The starting design is a nanobody that sits against an ACT domain-containing protein from Pseudonocardia, covering a patch of strands, loops and helix.

Target sequence: MSAMSTPSSVDAPADSAVDSAVEGAPSPAACDAHPFSLLVADGGDGLAKVLVTLRSRRYQLRELRADLSGDIGRVEGSVEPDGRDPELLLEQLRRVVAVVRAEHG

Starting nanobody: EVQLVESGGGLVQPGGSLTLSCAASGFTSGIEFTAWYRQAPGKKRELVAGIPDDGYTRYMDSVKGRFTISRDNAKNSVYLQMNSLRAEDTAVYYCATFLYYGSIFEKVWGQGTLVTVSS

Both chains are numbered sequentially, without an antibody numbering scheme. All structures and binding outcomes here are computed predictions, not measurements.

In CDR1, the binder's E32 forms a salt bridge with target R101, and its F33 rests on target V100. In CDR2, Y56 and R58 lie against the target's helical R94 and R95. In CDR3, F98, F105 and K107 cover target L39, A41, D71 and I72. The framework also takes part, with K44 pairing with target D45 and L47 touching target V97 and A98. Each candidate is made from, and compared with, the best design so far, called the parent sequence.

What does R58L do, given that the binder's R58 hydrogen-bonds to the backbone of target R94, V99 and V100 and leans on R94, R95 and V97?

The candidate is a far poorer predicted binder and is set aside. It has no reliable placement on the target. A leucine side chain cannot donate hydrogen bonds, so the substitution probably removes an anchor that nothing else in this sequence replaces.

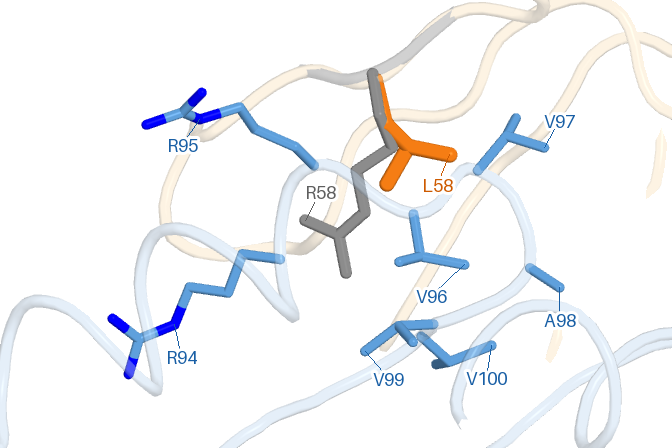
R58L is laid onto the earlier design's pose, with the old side chain gray, the new one orange and target R94 through V100 blue. Each close-up shows one of several predicted models, with close polar atoms joined by dashes; some don't hold up in repeat predictions, and the text doesn't count them.

What about Y56R, where the binder's tyrosine lies against target R94 and R95?

Predicted binding is about the same, and the parent sequence stays. The new arginine forms a salt bridge with target E91 but also approaches the positive charge of target R94, so attraction and repulsion may cancel.

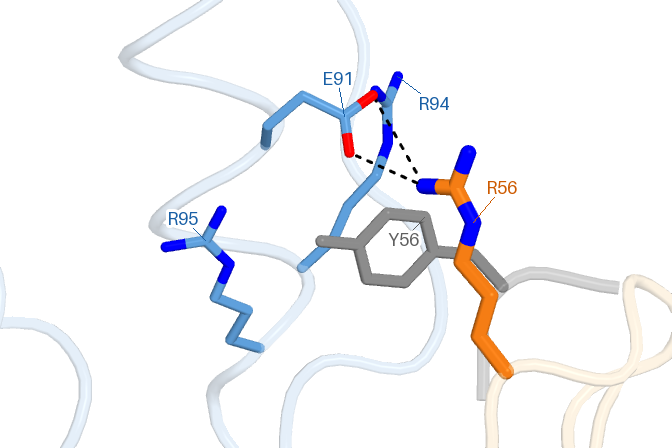
Y56R is shown with target E91, R94 and R95.

How does E32F+R58L fare, replacing both the salt bridge partner of target R101 and the arginine that holds the target backbone?

The pair is predicted to weaken binding greatly and is dropped. No trustworthy bound arrangement emerges. R58L alone has the same effect, so this says little about phenylalanine at binder position 32.

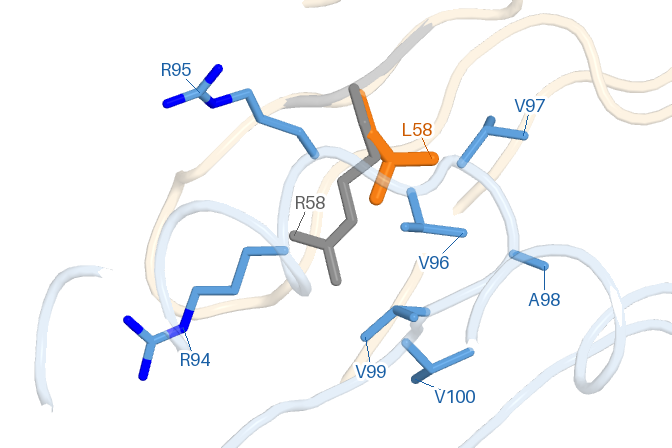
R58L from this pair is laid onto the earlier design's pose beside target R94 through V100.

What follows from E32M, at the CDR1 glutamate that pairs with target R101?

The modelled interface improves, and this candidate becomes the parent sequence. M32 settles against L39 and V100 on the target's strands. Elsewhere, binder D53 takes up a salt bridge with target R101, and binder F105 gains contact with target R74. A flexible nonpolar side chain probably suits this hydrophobic patch, particularly when another acid can serve the arginine.

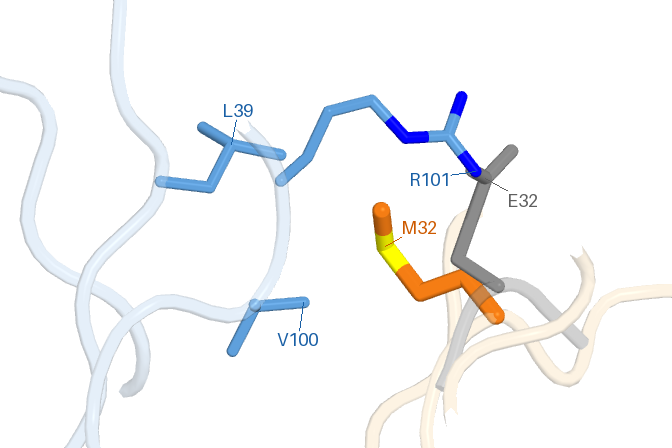
E32M appears beside target L39, V100 and R101.

What is the effect of Y100D, at a CDR3 tyrosine that only grazes target R74?

The result is a better predicted binder, so D100 is carried forward with M32. The aspartate makes just a marginal contact with target R101, too little to explain the gain. Its negative charge may be favorable near the target's R74 and R101, since electrostatic attraction does not require close contact.

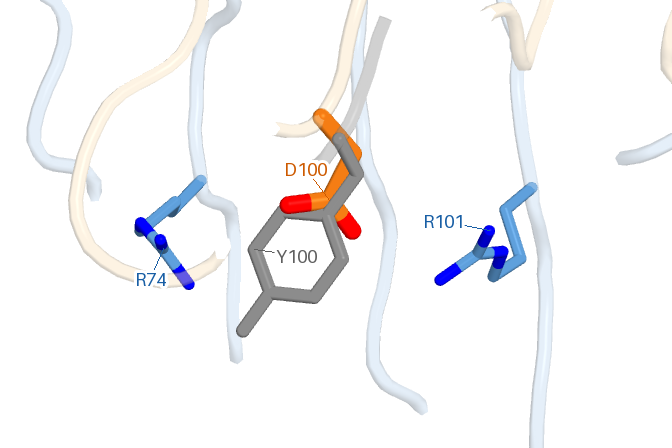
Y100D is drawn with target R74 and R101.

And K107N, where the binder's lysine rests against target D71 and makes a backbone hydrogen bond to it?

This substitution is predicted to weaken binding, and K107 stays. The asparagine still touches target D71 and bonds to its backbone, but a hydrogen bond between binder Y37 and target D42 disappears. Losing a positive charge beside an acidic loop may also contribute.

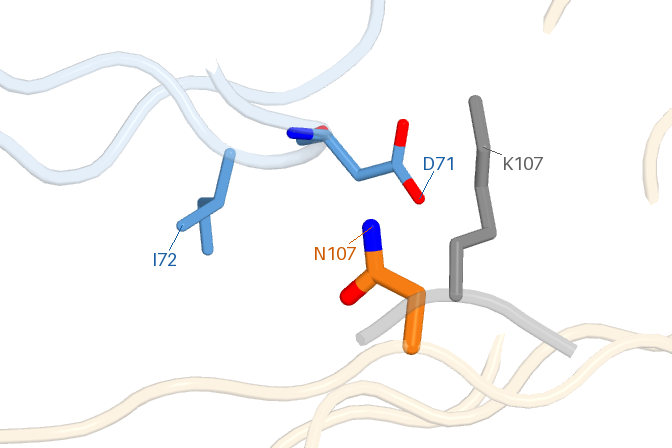
K107N is shown next to target D71 and I72.

What happens with I31D, at a CDR1 residue that has no consistent contact with the target?

The modelled interface deteriorates, and the isoleucine is retained. The aspartate finds no steady partner either, so contacts do not explain the result. One possibility is that I31 helps shape the loop that carries the binder's M32 and F33.

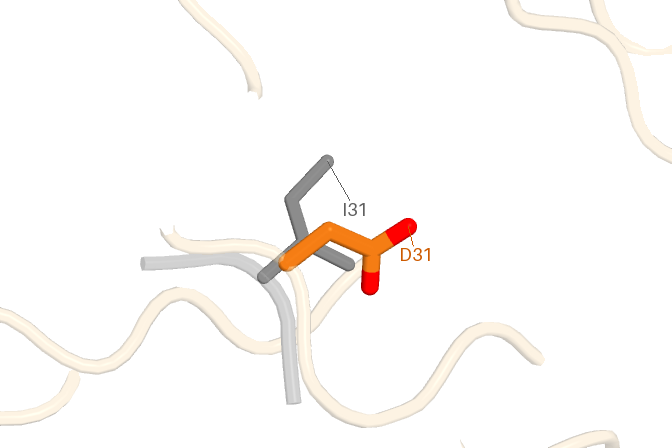
I31D is shown with no target residue near enough to draw.

What comes of F33E+F105W, when binder F33 lies on target V100 and binder F105 covers target L39, I72 and R74?

This candidate is a much poorer predicted binder and goes no further. Its position on the target is uncertain. A charge against valine could be costly, and tryptophan could be too bulky for its site, but the two effects cannot be separated here.

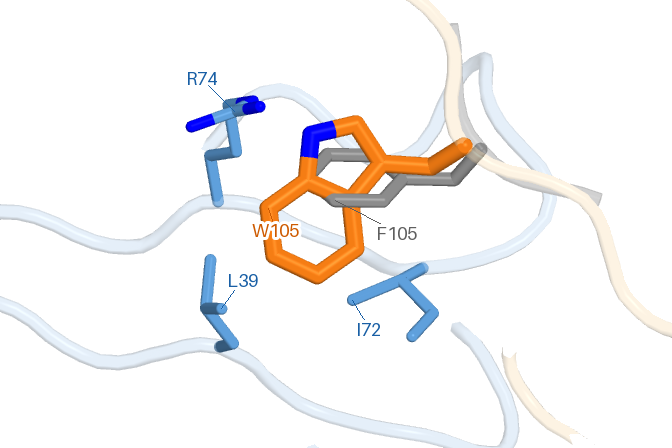
F105W from this pair appears with target L39, I72 and R74.

How does the design respond to E106N, at a CDR3 glutamate that brushes target D71?

The modelled interface is essentially unchanged, and the parent sequence keeps E106. Asparagine makes the same faint contact. Removing one of two neighboring negative charges can help in principle, but this position seems too peripheral for it to count.

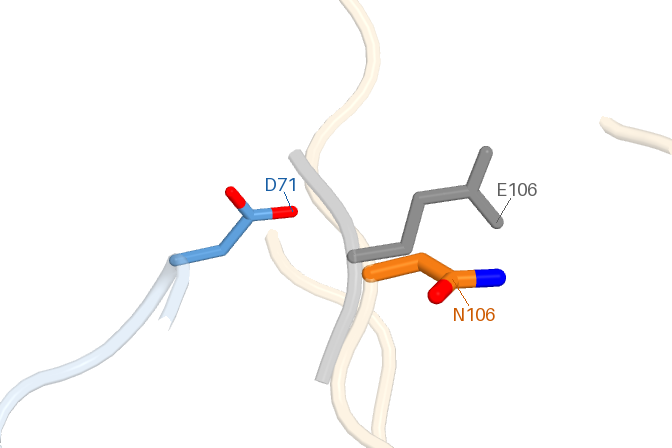
E106N is drawn beside target D71.

What does R58L do with M32 and D100 in place, where the arginine bonds to the backbone of target R94 and V99 and touches R94 and V97?

Predicted binding again weakens sharply, so the substitution is not kept. The complex cannot be modelled with confidence. The gains in CDR1 and CDR3 apparently do not make up for leaving this stretch of target backbone without a hydrogen bond donor.

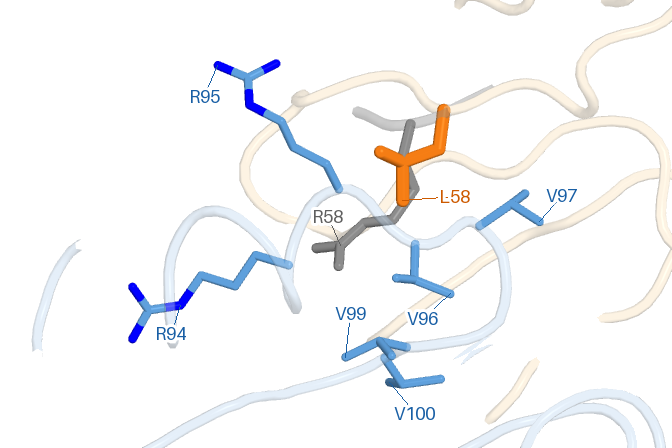
R58L is shown among target R94, R95, V96, V97, V99 and V100.

What about F33K, at the CDR1 ring that rests on target V100?

The lysine variant is a far poorer predicted binder, and F33 remains. No dependable pose is found. The likely cause is that a flat hydrophobic surface gives way to a charge, which a valine side chain cannot stabilize.

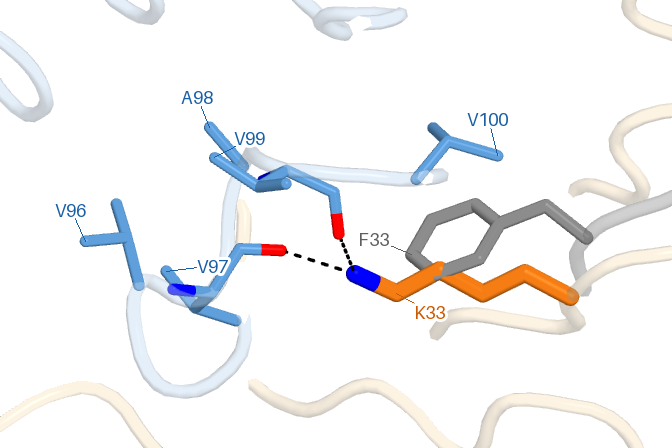
F33K appears with target V96 through V100.

And F33R, replacing the same contact with target V100?

Arginine is also predicted to weaken binding severely and is discarded. The nanobody again lacks a convincing placement. Together with lysine, and less directly the earlier glutamate pair, this suggests that binder position 33 needs an uncharged, hydrophobic side chain.

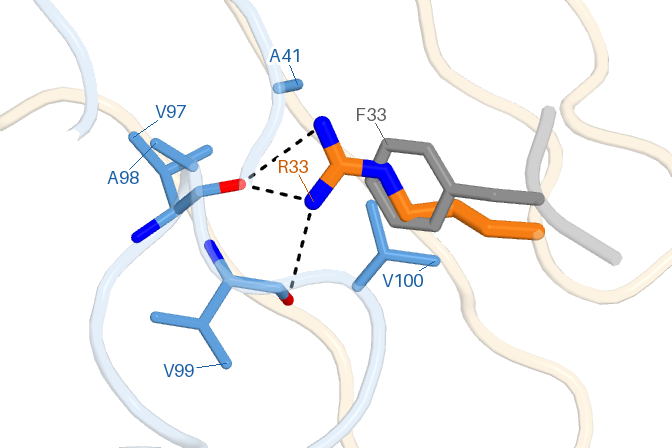
F33R is drawn with target A41 and V97 through V100.

How does M32F+E106Y compare, given that binder M32 touches target L39 and V100 while binder E106 skims target D71?

It is about as good a predicted binder as the parent sequence, which stays. F32 keeps the methionine's partners and adds target R101, Y106 lightly touches target D71 and I72, and binder F98 reaches target V100. Additional contacts need not bring a gain, perhaps because methionine already covers the hydrophobic patch adequately.

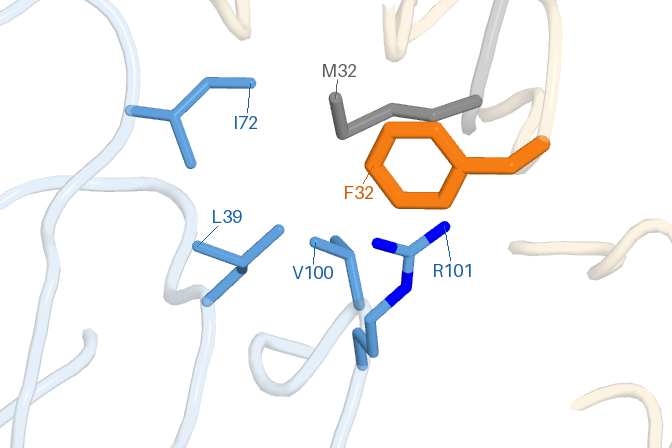
M32F from this pair is shown with target L39, I72, V100 and R101.

What happens with Y56R+R58L, where binder Y56 leans on target R94, and binder R58 bonds to the backbone of target R94 and V99 while touching R94 and V97?

The pair is predicted to strengthen binding, and both substitutions enter the parent sequence. R56 now hydrogen-bonds to the backbone of target R94 and V100, while L58 lies against target R95 and V97. Binder L47 gains contact with target D42, although binder Y37 loses its hydrogen bond to that residue.

Alone, Y56R is neutral in the starting design, and R58L is very damaging in this very background. The likely explanation is a handover: arginine at 56 takes on the backbone bonds, freeing position 58 to make nonpolar contacts. The value of a substitution can thus depend heavily on its neighbors.

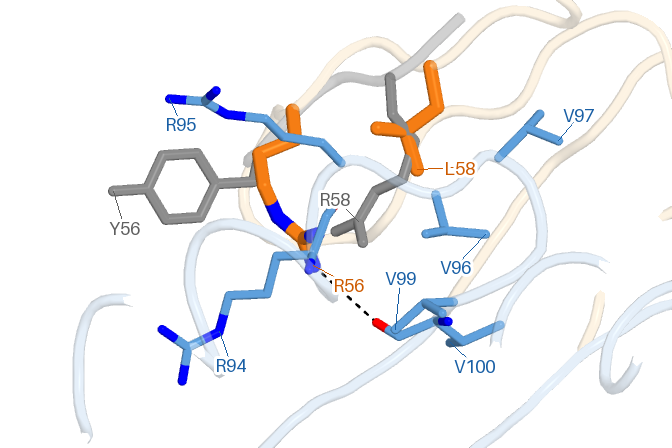
Y56R and R58L appear with target R94 through V97, V99 and V100.

What is the effect of D53Y+R56Y, when binder D53 just reaches target R101 and binder R56 holds the backbone of target R94 and V100?

The modelled interface deteriorates drastically, and neither substitution is kept. No reliable complex is obtained. With tyrosine at 56 and leucine at 58, the binder again has arginine at neither position, which could account for the loss, though D53Y may add to it.

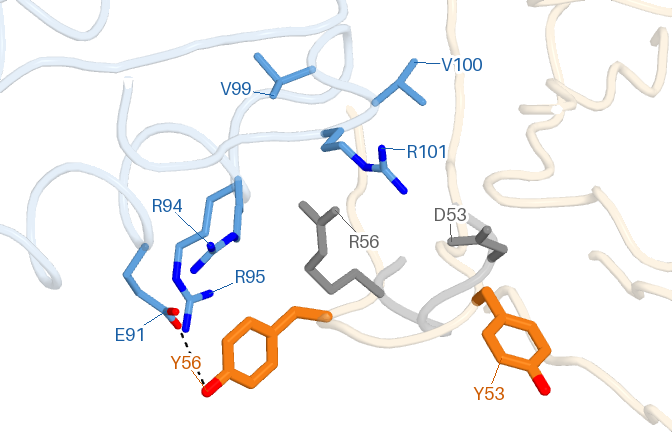
D53Y and R56Y are drawn with target E91, R94, R95, V99, V100 and R101.

What does D53P do on its own, at that CDR2 aspartate on the fringe of target R101?

It gives a much poorer predicted binder, so D53 stays. Proline has no lasting target contact, and the losses spread: binder R56 loses its bond to the backbone of target V100, binder K107 its backbone bond to target D71, and binder L47 its contact with target D42. Proline's constrained backbone may distort CDR2 and shift the whole nanobody, and the missing negative charge may matter too.

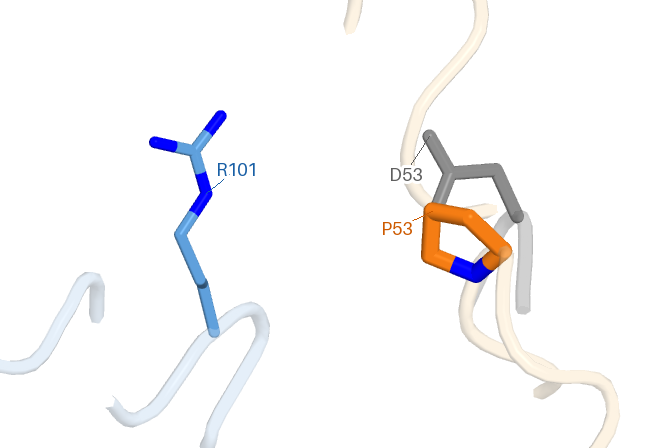
D53P is shown beside target R101.

How about F98Y, at the CDR3 ring that sits on target A41 and I72?

The modelled interface improves, and Y98 joins the parent sequence. Tyrosine touches the same residues, so the contacts offer no clear explanation. Its hydroxyl may suit the polar surroundings of target D42 and D71 while the ring preserves the hydrophobic fit.

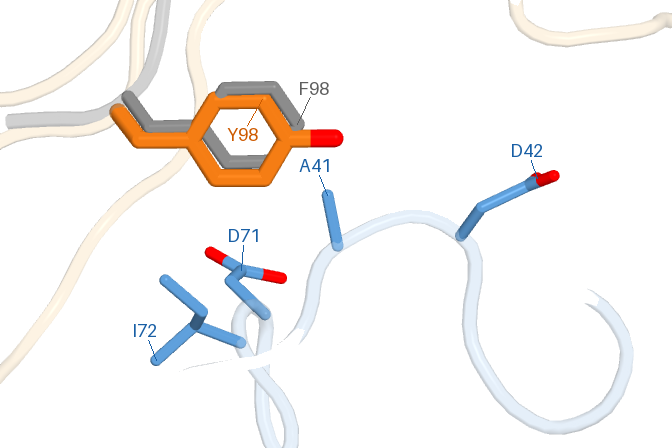
F98Y appears with target A41, D42, D71 and I72.

What follows from M32F+F105Y, where binder M32 meets target L39 and V100 and binder F105 meets target L39, I72 and R74?

Predicted binding holds roughly level, and the parent sequence is unchanged. F32 touches target I72 and V100, while Y105 keeps the old ring's partners. Both sites still receive a large, uncharged side chain, which probably explains why the pair is tolerated.

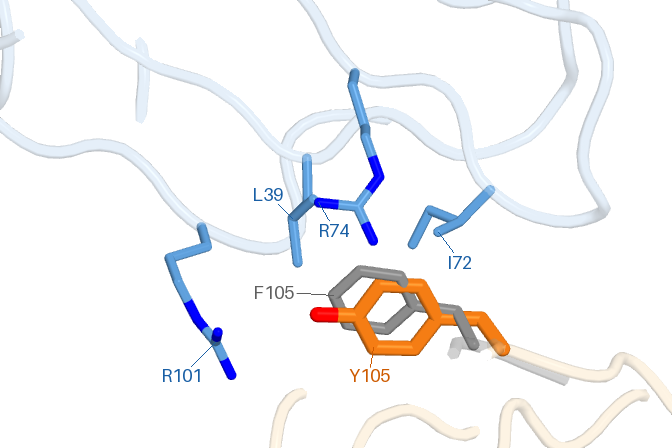
F105Y from this pair is drawn with target L39, I72, R74 and R101.

What does M32E do, putting glutamate back where the binder's methionine rests on target L39 and V100?

It is predicted to weaken binding greatly, and M32 is retained. The salt bridge with target R101 returns, but the methionine's hydrophobic contacts go, as does the contact of binder F105 with target R74. A salt bridge seems a poor exchange for covering this patch, perhaps especially with the binder's D53 and D100 already nearby.

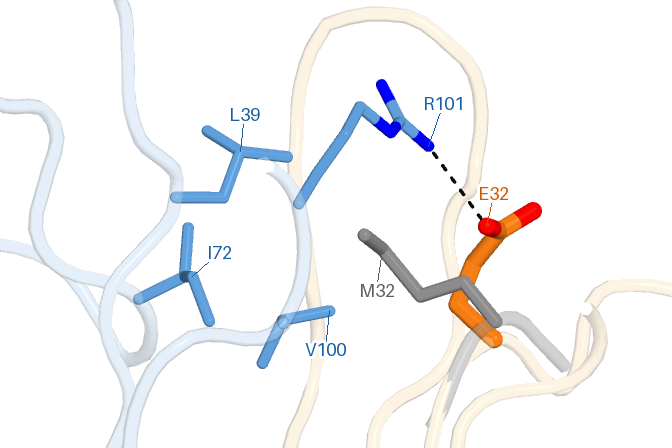
M32E is shown with target L39, I72, V100 and R101.

Which design comes out best overall?

It carries E32M+Y56R+R58L+F98Y+Y100D and is a far better predicted binder than the start, with a confidently modelled interface.

Its sequence: EVQLVESGGGLVQPGGSLTLSCAASGFTSGIMFTAWYRQAPGKKRELVAGIPDDGRTLYMDSVKGRFTISRDNAKNSVYLQMNSLRAEDTAVYYCATYLDYGSIFEKVWGQGTLVTVSS

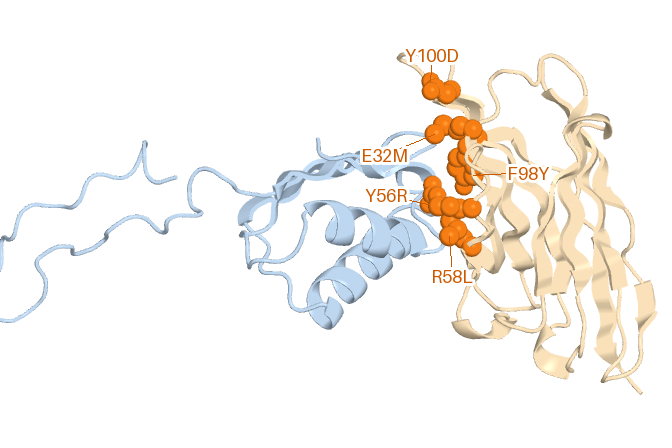
The whole final complex has the target in pale blue, the binder in pale orange and the side chains that differ from the start as orange spheres.

What does this target want from a binder?

The predictions favor hydrophobic cover for target L39, A41, I72 and V100, supplied by the binder's M32, F33, Y98 and F105. Phenylalanine at 32 and tyrosine at 105 are tolerated in the combinations tried. They also favor a CDR2 arginine that can bond to the backbone of target R94, V99 and V100, best placed at 56 with leucine at 58.

Around that center, the favored design offers complementary charges: binder D100 forms a salt bridge with target R101 in the final model, binder K44 pairs with target D45, and binder K107 lies against target D71. Backbone hydrogen bonds link binder S103 and K107 to target R74 and D71, respectively, while framework Y37 and L47 together cover target D42, V97 and A98.

The predictions argue against glutamate at binder position 32, a charge at 33, proline at 53 and leaving both 56 and 58 without arginine, and less strongly against aspartate at 31 or asparagine at 107.